Stepwise edits to a minibinder against Zgc:92606

The target is Zgc:92606, from Salmonidae: MDSQYQRSVPLEVRRAEGERVRAKHPDKIPIIVERAARSRAPDLDKKKYLVPSDLTVGQLCFLIRQRVSMRPEEALFFFVNNSLPPSSSPLSAVYEEHHEEDLFLYMTYSNESVYGA

The starting design is a 92-residue minibinder: GDKDLVKLYIDELTEILLHAELNLVIRERVEYEGNTYSVVMVFRGNRIWLAIINLNTLRMYMYLFEKIDGKVKVEKLAEDEEGQDDGLDVIR

This is the structural model for those sequences.
């Protein structure tokens, strides 16, 4: 279990939250975005997001870059299940394949293209 | 309303945690003042997580209880607030 959110909140509570969020916002994707443990990228002060289902991975990356205040020349990589999803993938497709038992999609970001960095 | 029910659970769980450290999950469905609520309580030793969801409005309330040095601290983890939904940042 890699997620800080998963370590801090029990599954039963996370699932209740996820089920409620999906019921209230069926057109959106609930996502946990966290920095990879060893990354030197800036930390993110908020980790829970609700995004339009047709937003792409690339668009999400752009929005998160703005929130972490990174310079344009600095690289930021997003991981789902230890893999880099294609930038053009809609989050609805990533969610269907990769959401966890608590109904959240988990993504980590890093300044390096190798998962865990 | 919702907050009256939340207060009842907060008071009861605080009292329980002062006197016992449990390990279990309790799920309840509660009718209160014309609304139906889903209540999840997770007991893990010196900590309790409480989640209350009004199933008619989908408002949610979440708390963490922690016993430290014989005292119970209650921390609000999530509550519906203007500009945020369920403690999530909404992207449009």
């Amino acid at each position: 279990m890699d997620s800080q959110y998963q370590r801090s909140v029990p599954l039963e509570v996370r699932r209740a939250e996820g089920e409620r969020v999906r019921a209230k916002h069926p057109d959106k994707i609930p996502i946990i975005v966290e920095r990879a443990a060893r990354s030197r990228a800036p930390d993110l002060d908020k980790k829970k997001y609700l995004v339009p289902s047709d937003l792409t991975v690339g668009q999400l990356c752009f929005l998160i870059r703005q929130r972490v205040s990174m310079r344009p020349e600095e690289a930021l990589f997003f991981f789902v299940n230890n893999s880099l999803p294609p930038s053009s993938s809609p989050l609805s497709a990533v969610y269907e394949e990769h959401h966890e038992e608590d109904l959240f999609l988990y993504m980590t970001y890093s300044n390096e293209s190798v998962y865990g960095a | 309303g919702d907050k009256d029910l939340v207060k009842l659970y907060i008071d009861e769980l605080t009292e329980i945690l002062l006197h016992a450290e449990l390990n279990l999950v309790i799920r309840e469905r509660v009718e209160y003042e014309g609304n139906t609520y889903s209540v999840v309580m997770v007991f893990r030793g010196n900590r309790i997580w409480l989640a209350i969801i009004n199933l008619n409005t989908l408002r949610m309330y979440m708390y963490l209880f922690e016993k430290i040095d014989g005292k119970v601290k209650v921390e609000k983890l999530a509550e519906d607030e203007e500009g945020q939904d369920d403690g999530l940042d909404v992207i449009r």

All structures and binding outcomes here are a computer model's predictions, and none has been measured.

We begin with Asp80→Glu, and with it the binder is predicted to hold the target about as tightly as the starting design does. Asp80 sits in a binder loop and has no lasting contact with the target. Glutamate, one methylene longer, forms salt bridges with target Arg20 and Lys24. The binder's Asp85 already pairs with both, which may be why another carboxylate adds so little. The starting design remains the parent sequence, the best so far and the basis for the next step.

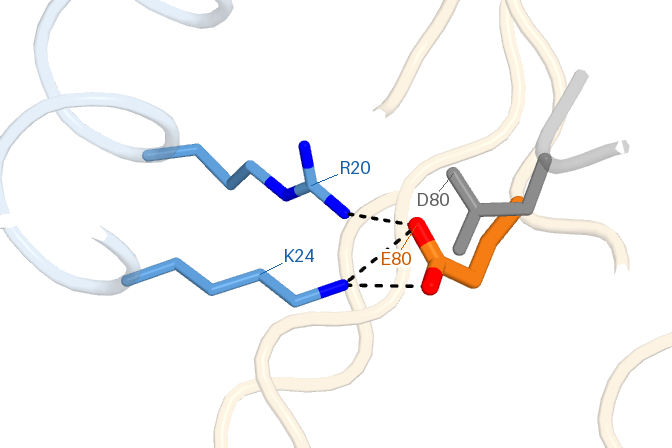
Asp80→Glu beside target Arg20 and Lys24, with the old side chain in gray, the new one in orange and the target's residues in blue. The close-ups each come from a single predicted structure, whose polar contacts are dashed; some don't hold up in repeat predictions, and the text doesn't count them.

Met60→Tyr, compared with the parent sequence, produces looser predicted binding. Met60, on the binder's fourth strand, lies against Glu17 and Arg20 of a target helix, and tyrosine touches the same residues. Nearby, binder Val42 picks up target Val13 while binder Met62 loses target Glu17. A rigid ring may fit less comfortably between sheet and helix than an aliphatic chain, so methionine stays.

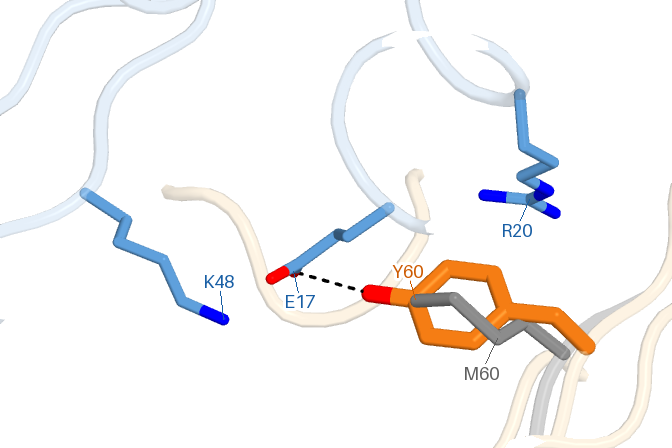
Met60→Tyr with target Glu17, Arg20 and Lys48.

Grafting Leu88→Asn onto the parent sequence leaves its modelled grip essentially unchanged. Leu88, in the binder's C-terminal loop, rests against target Val21, Lys48, Tyr49 and Leu50. The polar asparagine keeps only Lys48 and Leu50, and binder Trp49 slips away from target Val13. Giving up this much hydrophobic contact at no evident cost suggests that the tail is held mainly by other residues. The edit is not kept.

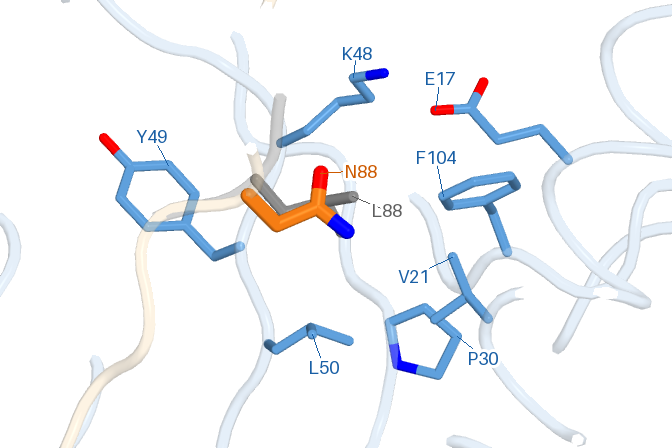
Leu88→Asn among target residues including Val21, Lys48, Tyr49 and Leu50.

Introduced together, Asp85→Asn + Leu88→Ser give a predicted affinity that is roughly conserved. Asp85, in the same binder loop, forms salt bridges with target Arg20 and Lys24 and both touches and hydrogen bonds to target His25, whereas the neutral asparagine finds no stable partner. Serine retains only target Lys48 from the leucine's patch. Binder Asp89 and Ile91 also lose their packing against target Lys46 and Tyr49, respectively. The contacts do not explain why so many losses are tolerated, and the parent sequence stands.

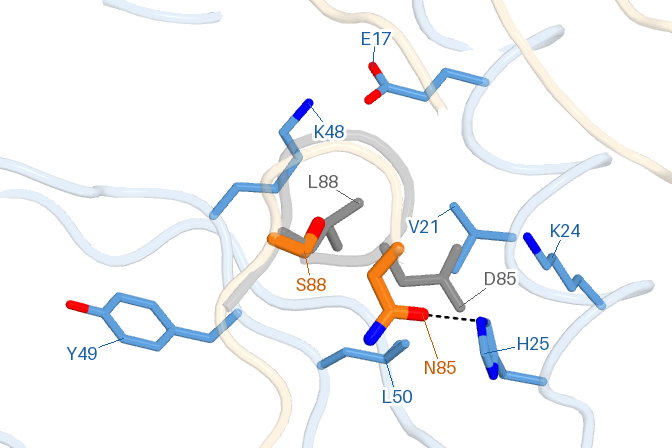
Asp85→Asn + Leu88→Ser with target residues including Val21, Lys24, His25 and Lys48.

In the model, the Val42→Trp variant seems to bind far less strongly than the parent sequence. Val42, on the binder's second strand, sits against target Pro10, just ahead of the helix. With tryptophan there, the binder can no longer be placed reliably on the target, so there are no new contacts to read. A plausible reason is that an indole is too big for a space that suits valine. Val42 is retained.

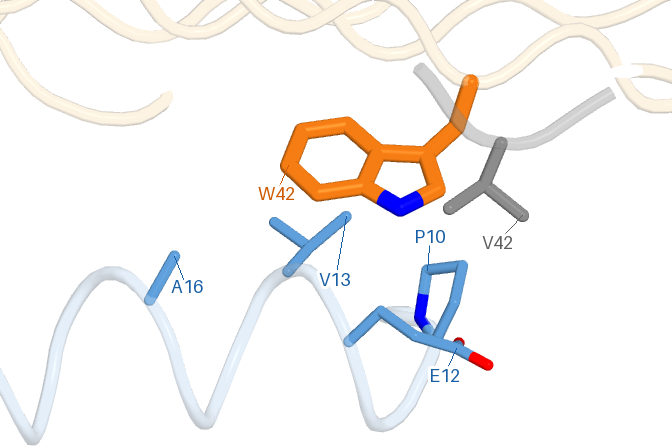
Val42→Trp with target Pro10, Glu12, Val13 and Ala16.

For the double mutant Val42→Ile + Asp80→Tyr, predicted binding is greatly diminished. In the parent sequence Val42 meets target Pro10 and Asp80 has no settled partner; the variant yields no trustworthy complex. It is tempting to think that even one extra carbon crowds position 42, but neither edit is tested alone, and the tyrosine could be responsible. Both are dropped.

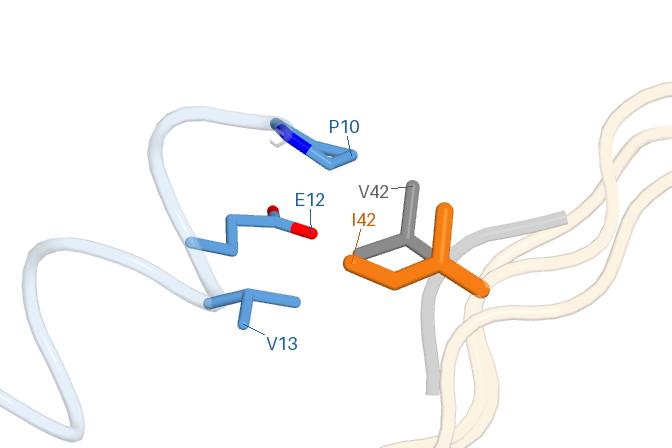
The Val42→Ile edit with target Pro10, Glu12 and Val13.

As for Leu58→Gln + Met62→Tyr, this binder is predicted to hold the target more loosely. Both positions are on the binder's fourth strand. Leu58 lies against target Ala23 and Lys24 and hydrogen bonds through its backbone to target Arg20, while Met62 covers target Val13 and Glu17. The variant's placement is too uncertain to interpret. Either the polar amide or the bulky ring could disturb packing along the helix, and neither goes forward.

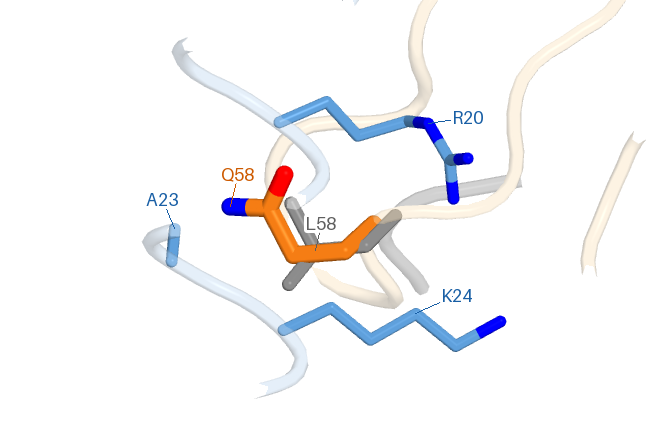
The Leu58→Gln edit with target Arg20, Ala23 and Lys24.

Trp49→Leu, set against the parent sequence, produces much looser computed binding. From the binder's third strand, Trp49 hydrogen bonds to the backbone of target Ser8 and covers target Pro10 and Val13. The leucine variant has no dependable docked position. Leucine is still hydrophobic, but it lacks both the broad ring and the NH donor, so greasiness alone appears insufficient here. The tryptophan stays.

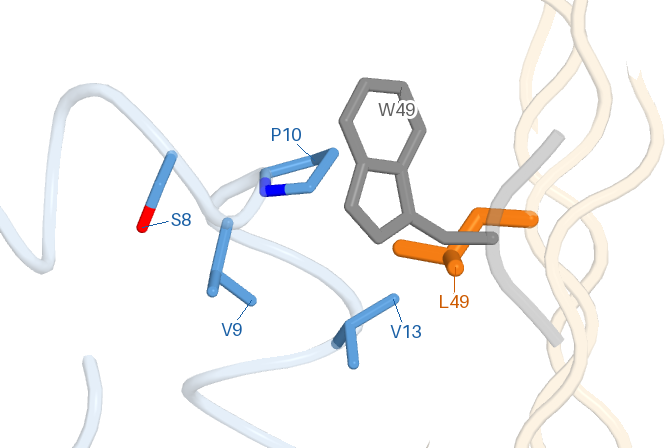
Trp49→Leu with target Ser8, Val9, Pro10 and Val13.

Putting Leu58→Ser into the parent sequence loosens its predicted grip. The backbone hydrogen bond to target Arg20 survives, as does contact with target Lys24, but the short serine no longer reaches target Ala23. Binder Asp86 also loses its salt bridge to target Arg20. Leucine probably contributes nonpolar cover over this part of the helix, and it is retained.

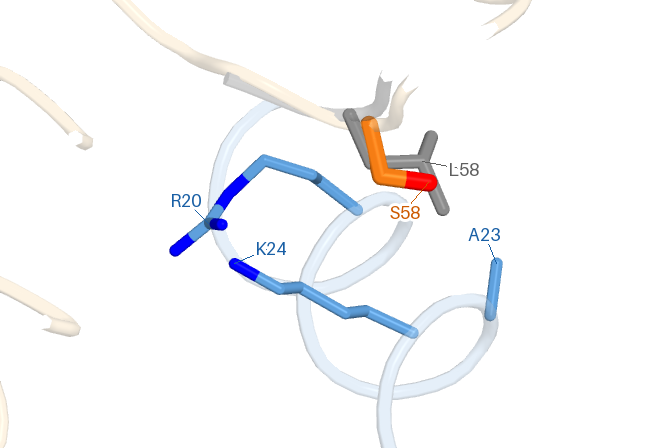
Leu58→Ser with target Arg20, Ala23 and Lys24.

Introduced into the binder's tail, Leu88→Phe + Asp89→Ile give a predicted affinity that is improved. Phenylalanine keeps the leucine's target partners, Val21, Lys48, Tyr49 and Leu50, and extends to Glu17 and Phe104. Isoleucine preserves the main-chain hydrogen bonds to target Lys48 and Leu50 and the packing against Lys46 and Tyr49, but trades the salt bridge to target Arg67 for simple packing. Elsewhere, binder Glu79 gains a salt bridge to target Lys46, and binder Ile91 gains a backbone hydrogen bond to target Lys28 while leaving target Tyr49.

The ring may fill the hydrophobic patch more fully, and a β-branched residue may favor the extended backbone that pairs with the target's strand. This step cannot separate those effects. Both edits enter the parent sequence.

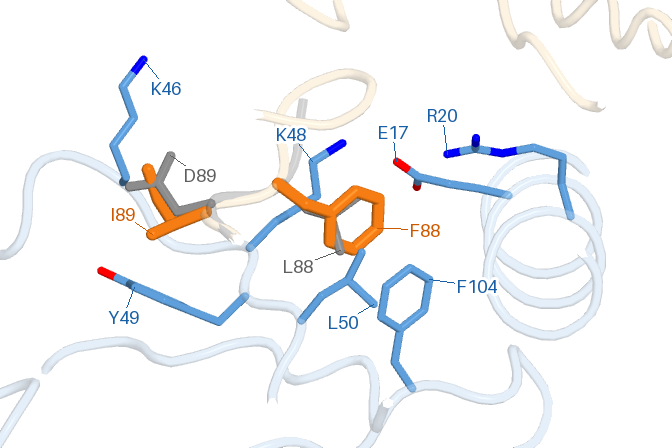
Leu88→Phe + Asp89→Ile with target residues including Lys46, Lys48, Tyr49, Leu50 and Phe104.

The Trp49→Lys variant appears, by prediction, to bind far less strongly than the new parent sequence. Here tryptophan still bonds to the backbone of target Ser8 and lies on target Pro10, while lysine leaves the complex without a reliable arrangement. Lysine can donate hydrogen bonds, but it is charged and flexible. Taken with the leucine result, this points to a need for the flat indole itself, and Trp49 is kept.

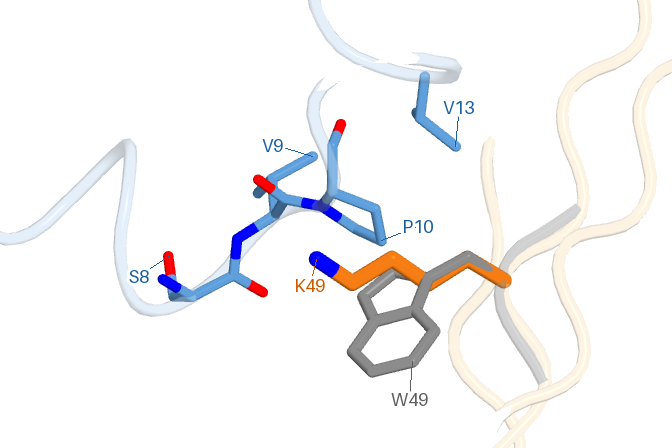
Trp49→Lys, laid onto the earlier design's pose, with target Ser8, Val9, Pro10 and Val13.

In the Leu58→Glu mutant, computed binding is sharply diminished. One might expect a carboxylate to suit the neighboring target Arg20 and Lys24, but it forms no salt bridge with either. Like serine, it keeps the backbone bond to Arg20 and contact with Lys24 but loses target Ala23, and it also gives up packing against Arg20. Binder Met62 gains contact with target Val13. An unpaired charge in place of nonpolar packing is the likely cost, and the edit is discarded.

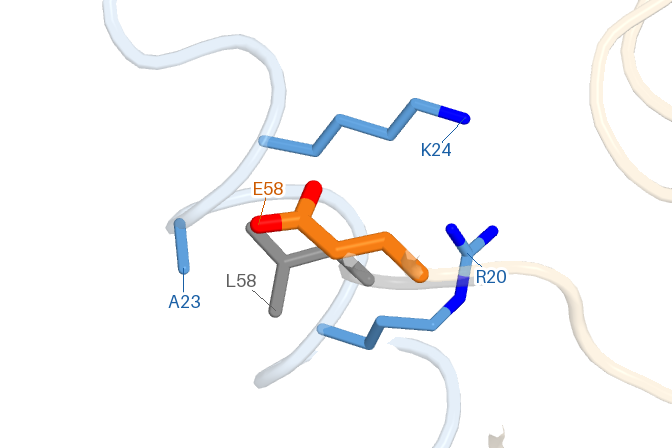
Leu58→Glu with target Arg20, Ala23 and Lys24.

With Val25→Tyr + Ile53→Val, the binder is predicted to hold the target much as the parent sequence does. On the binder's first strand, tyrosine touches target Glu12 just as valine did. On the third, shortening Ile53 keeps target Arg20 but gives up target Ala16. Binder Trp49 also loses its hydrogen bond to target Ser8, hinting that its ring matters more than that bond. The edits may each be neutral or may offset one another, and neither is adopted.

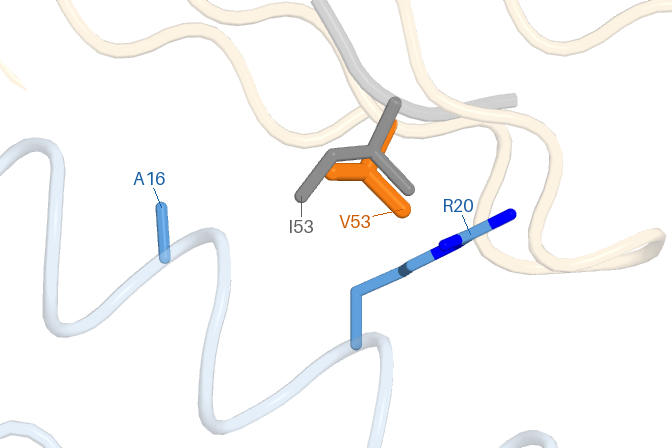
The Ile53→Val edit with target Ala16 and Arg20.

Met60→Ile, compared with the parent sequence, produces tighter predicted binding. Methionine at this point touches target Ala16, Glu17 and Arg20, and isoleucine only Glu17 and Arg20, so the contacts do not account for the gain. Isoleucine favors β-strands and has less flexibility to lose on binding, so it may steady the fourth strand without the bulk that tyrosine brought. Ile60 joins the parent sequence.

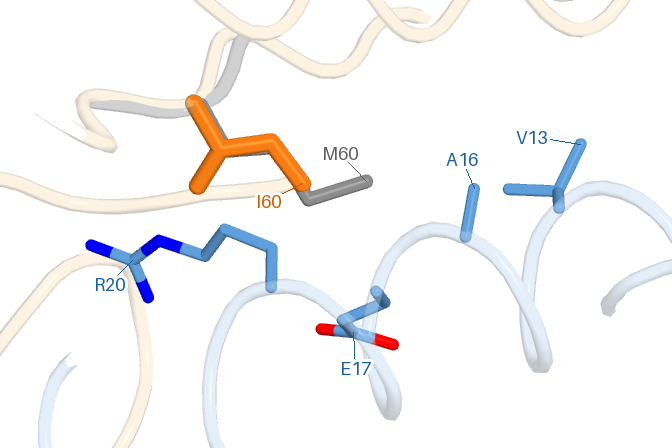
Met60→Ile with target Val13, Ala16, Glu17 and Arg20.

Grafting Asp86→Gly onto the parent sequence greatly improves its modelled grip. This loop aspartate leans on target Arg20 and forms salt bridges with it and with target Lys24. Glycine gives all that up and instead makes a backbone hydrogen bond to target Lys48. Binder Val42, Asp85 and Phe88 gain packing against target Val13, Lys24 and Pro30, respectively, while binder Val90 and Ile91 lose it against target Leu50 and Leu63.

Glycine can take backbone angles that other residues find costly, and I suspect this lets the sheet and tail both settle more comfortably. Binder Asp85 still pairs with the target charges left behind. Gly86 is carried forward.

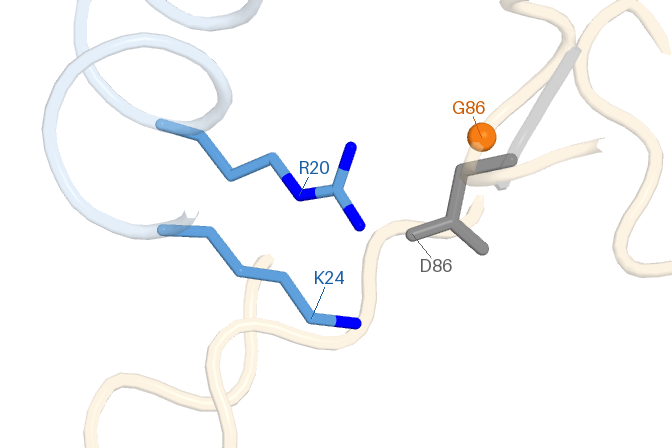
Asp86→Gly with target Arg20 and Lys24.

Introduced into this binder, the reversion Phe88→Leu gives a computed affinity that is about conserved. Leucine holds on to target Pro30, Lys48, Tyr49 and Leu50 but not Glu17, Val21 or Phe104, and the bond from binder Gly86 to target Lys48 disappears. The ring therefore seems dispensable in this background, in keeping with the earlier tolerance of asparagine and serine, and the glycine's benefit probably does not rest on that hydrogen bond. The parent sequence keeps Phe88.

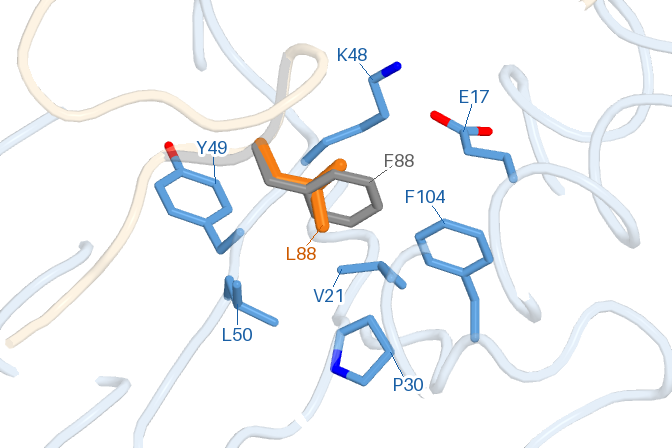
Phe88→Leu with target Glu17, Val21, Pro30, Lys48, Tyr49, Leu50 and Phe104.

It seems from the prediction that the Val25→Leu variant binds about as strongly as the parent sequence. Either side chain reaches from the first strand to target Glu12, and with leucine, binder Arg27 gains a salt bridge to that glutamate. Such pairs often barely repay the cost of shedding water, which may be the case here. Val25 stays.

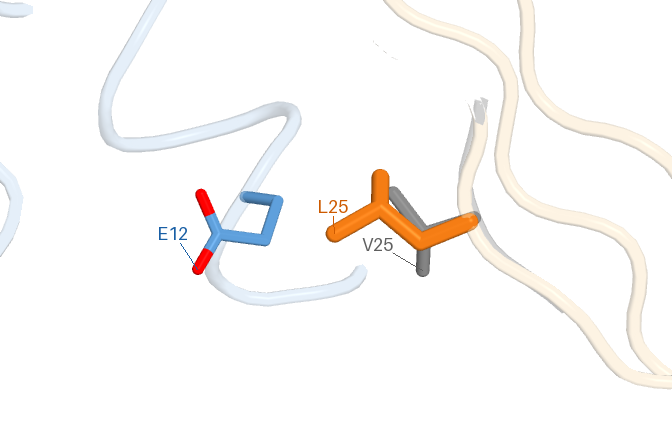
Val25→Leu with target Glu12.

The best design overall carries Met60→Ile + Asp86→Gly + Leu88→Phe + Asp89→Ile and is predicted to bind far better than the starting design: GDKDLVKLYIDELTEILLHAELNLVIRERVEYEGNTYSVVMVFRGNRIWLAIINLNTLRIYMYLFEKIDGKVKVEKLAEDEEGQDGGFIVIR

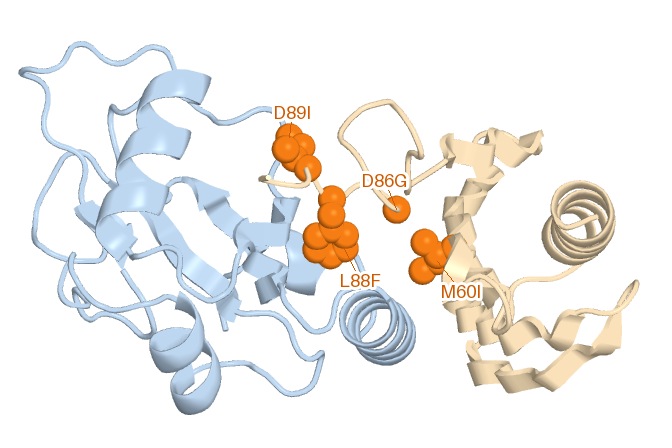
The whole final complex, with the target in pale blue, the binder in pale orange and the side chains that differ from the start as orange spheres.

The predictions favor a binder that lays a nonpolar sheet face along the target from Ser8 to Lys24 and pairs its tail with the target strand around Lys48 and Leu50. On the binder's sheet, they favor tryptophan at 49 over target Pro10, leucine at 58 against target Ala23 and Lys24, and isoleucine at 60 against target Glu17 and Arg20. A small valine is the safest choice at 42. They disfavor leucine or lysine at 49, polar or acidic side chains at 58, and large aromatics at 42 or 60. Binder position 25 is permissive.

In the binder's tail, the predictions strongly favor glycine over aspartate at 86, with positions 89 and 91 supplying the main-chain hydrogen bonds to the target strand. Phe88 and Ile89 are favored as a pair, though position 88 tolerates smaller residues and Ile89 is never tested alone. Chasing the target's surface charges brings little: the steps that mainly add salt bridges leave predicted binding about where it was, while two of the three improvements remove an aspartate that was making one.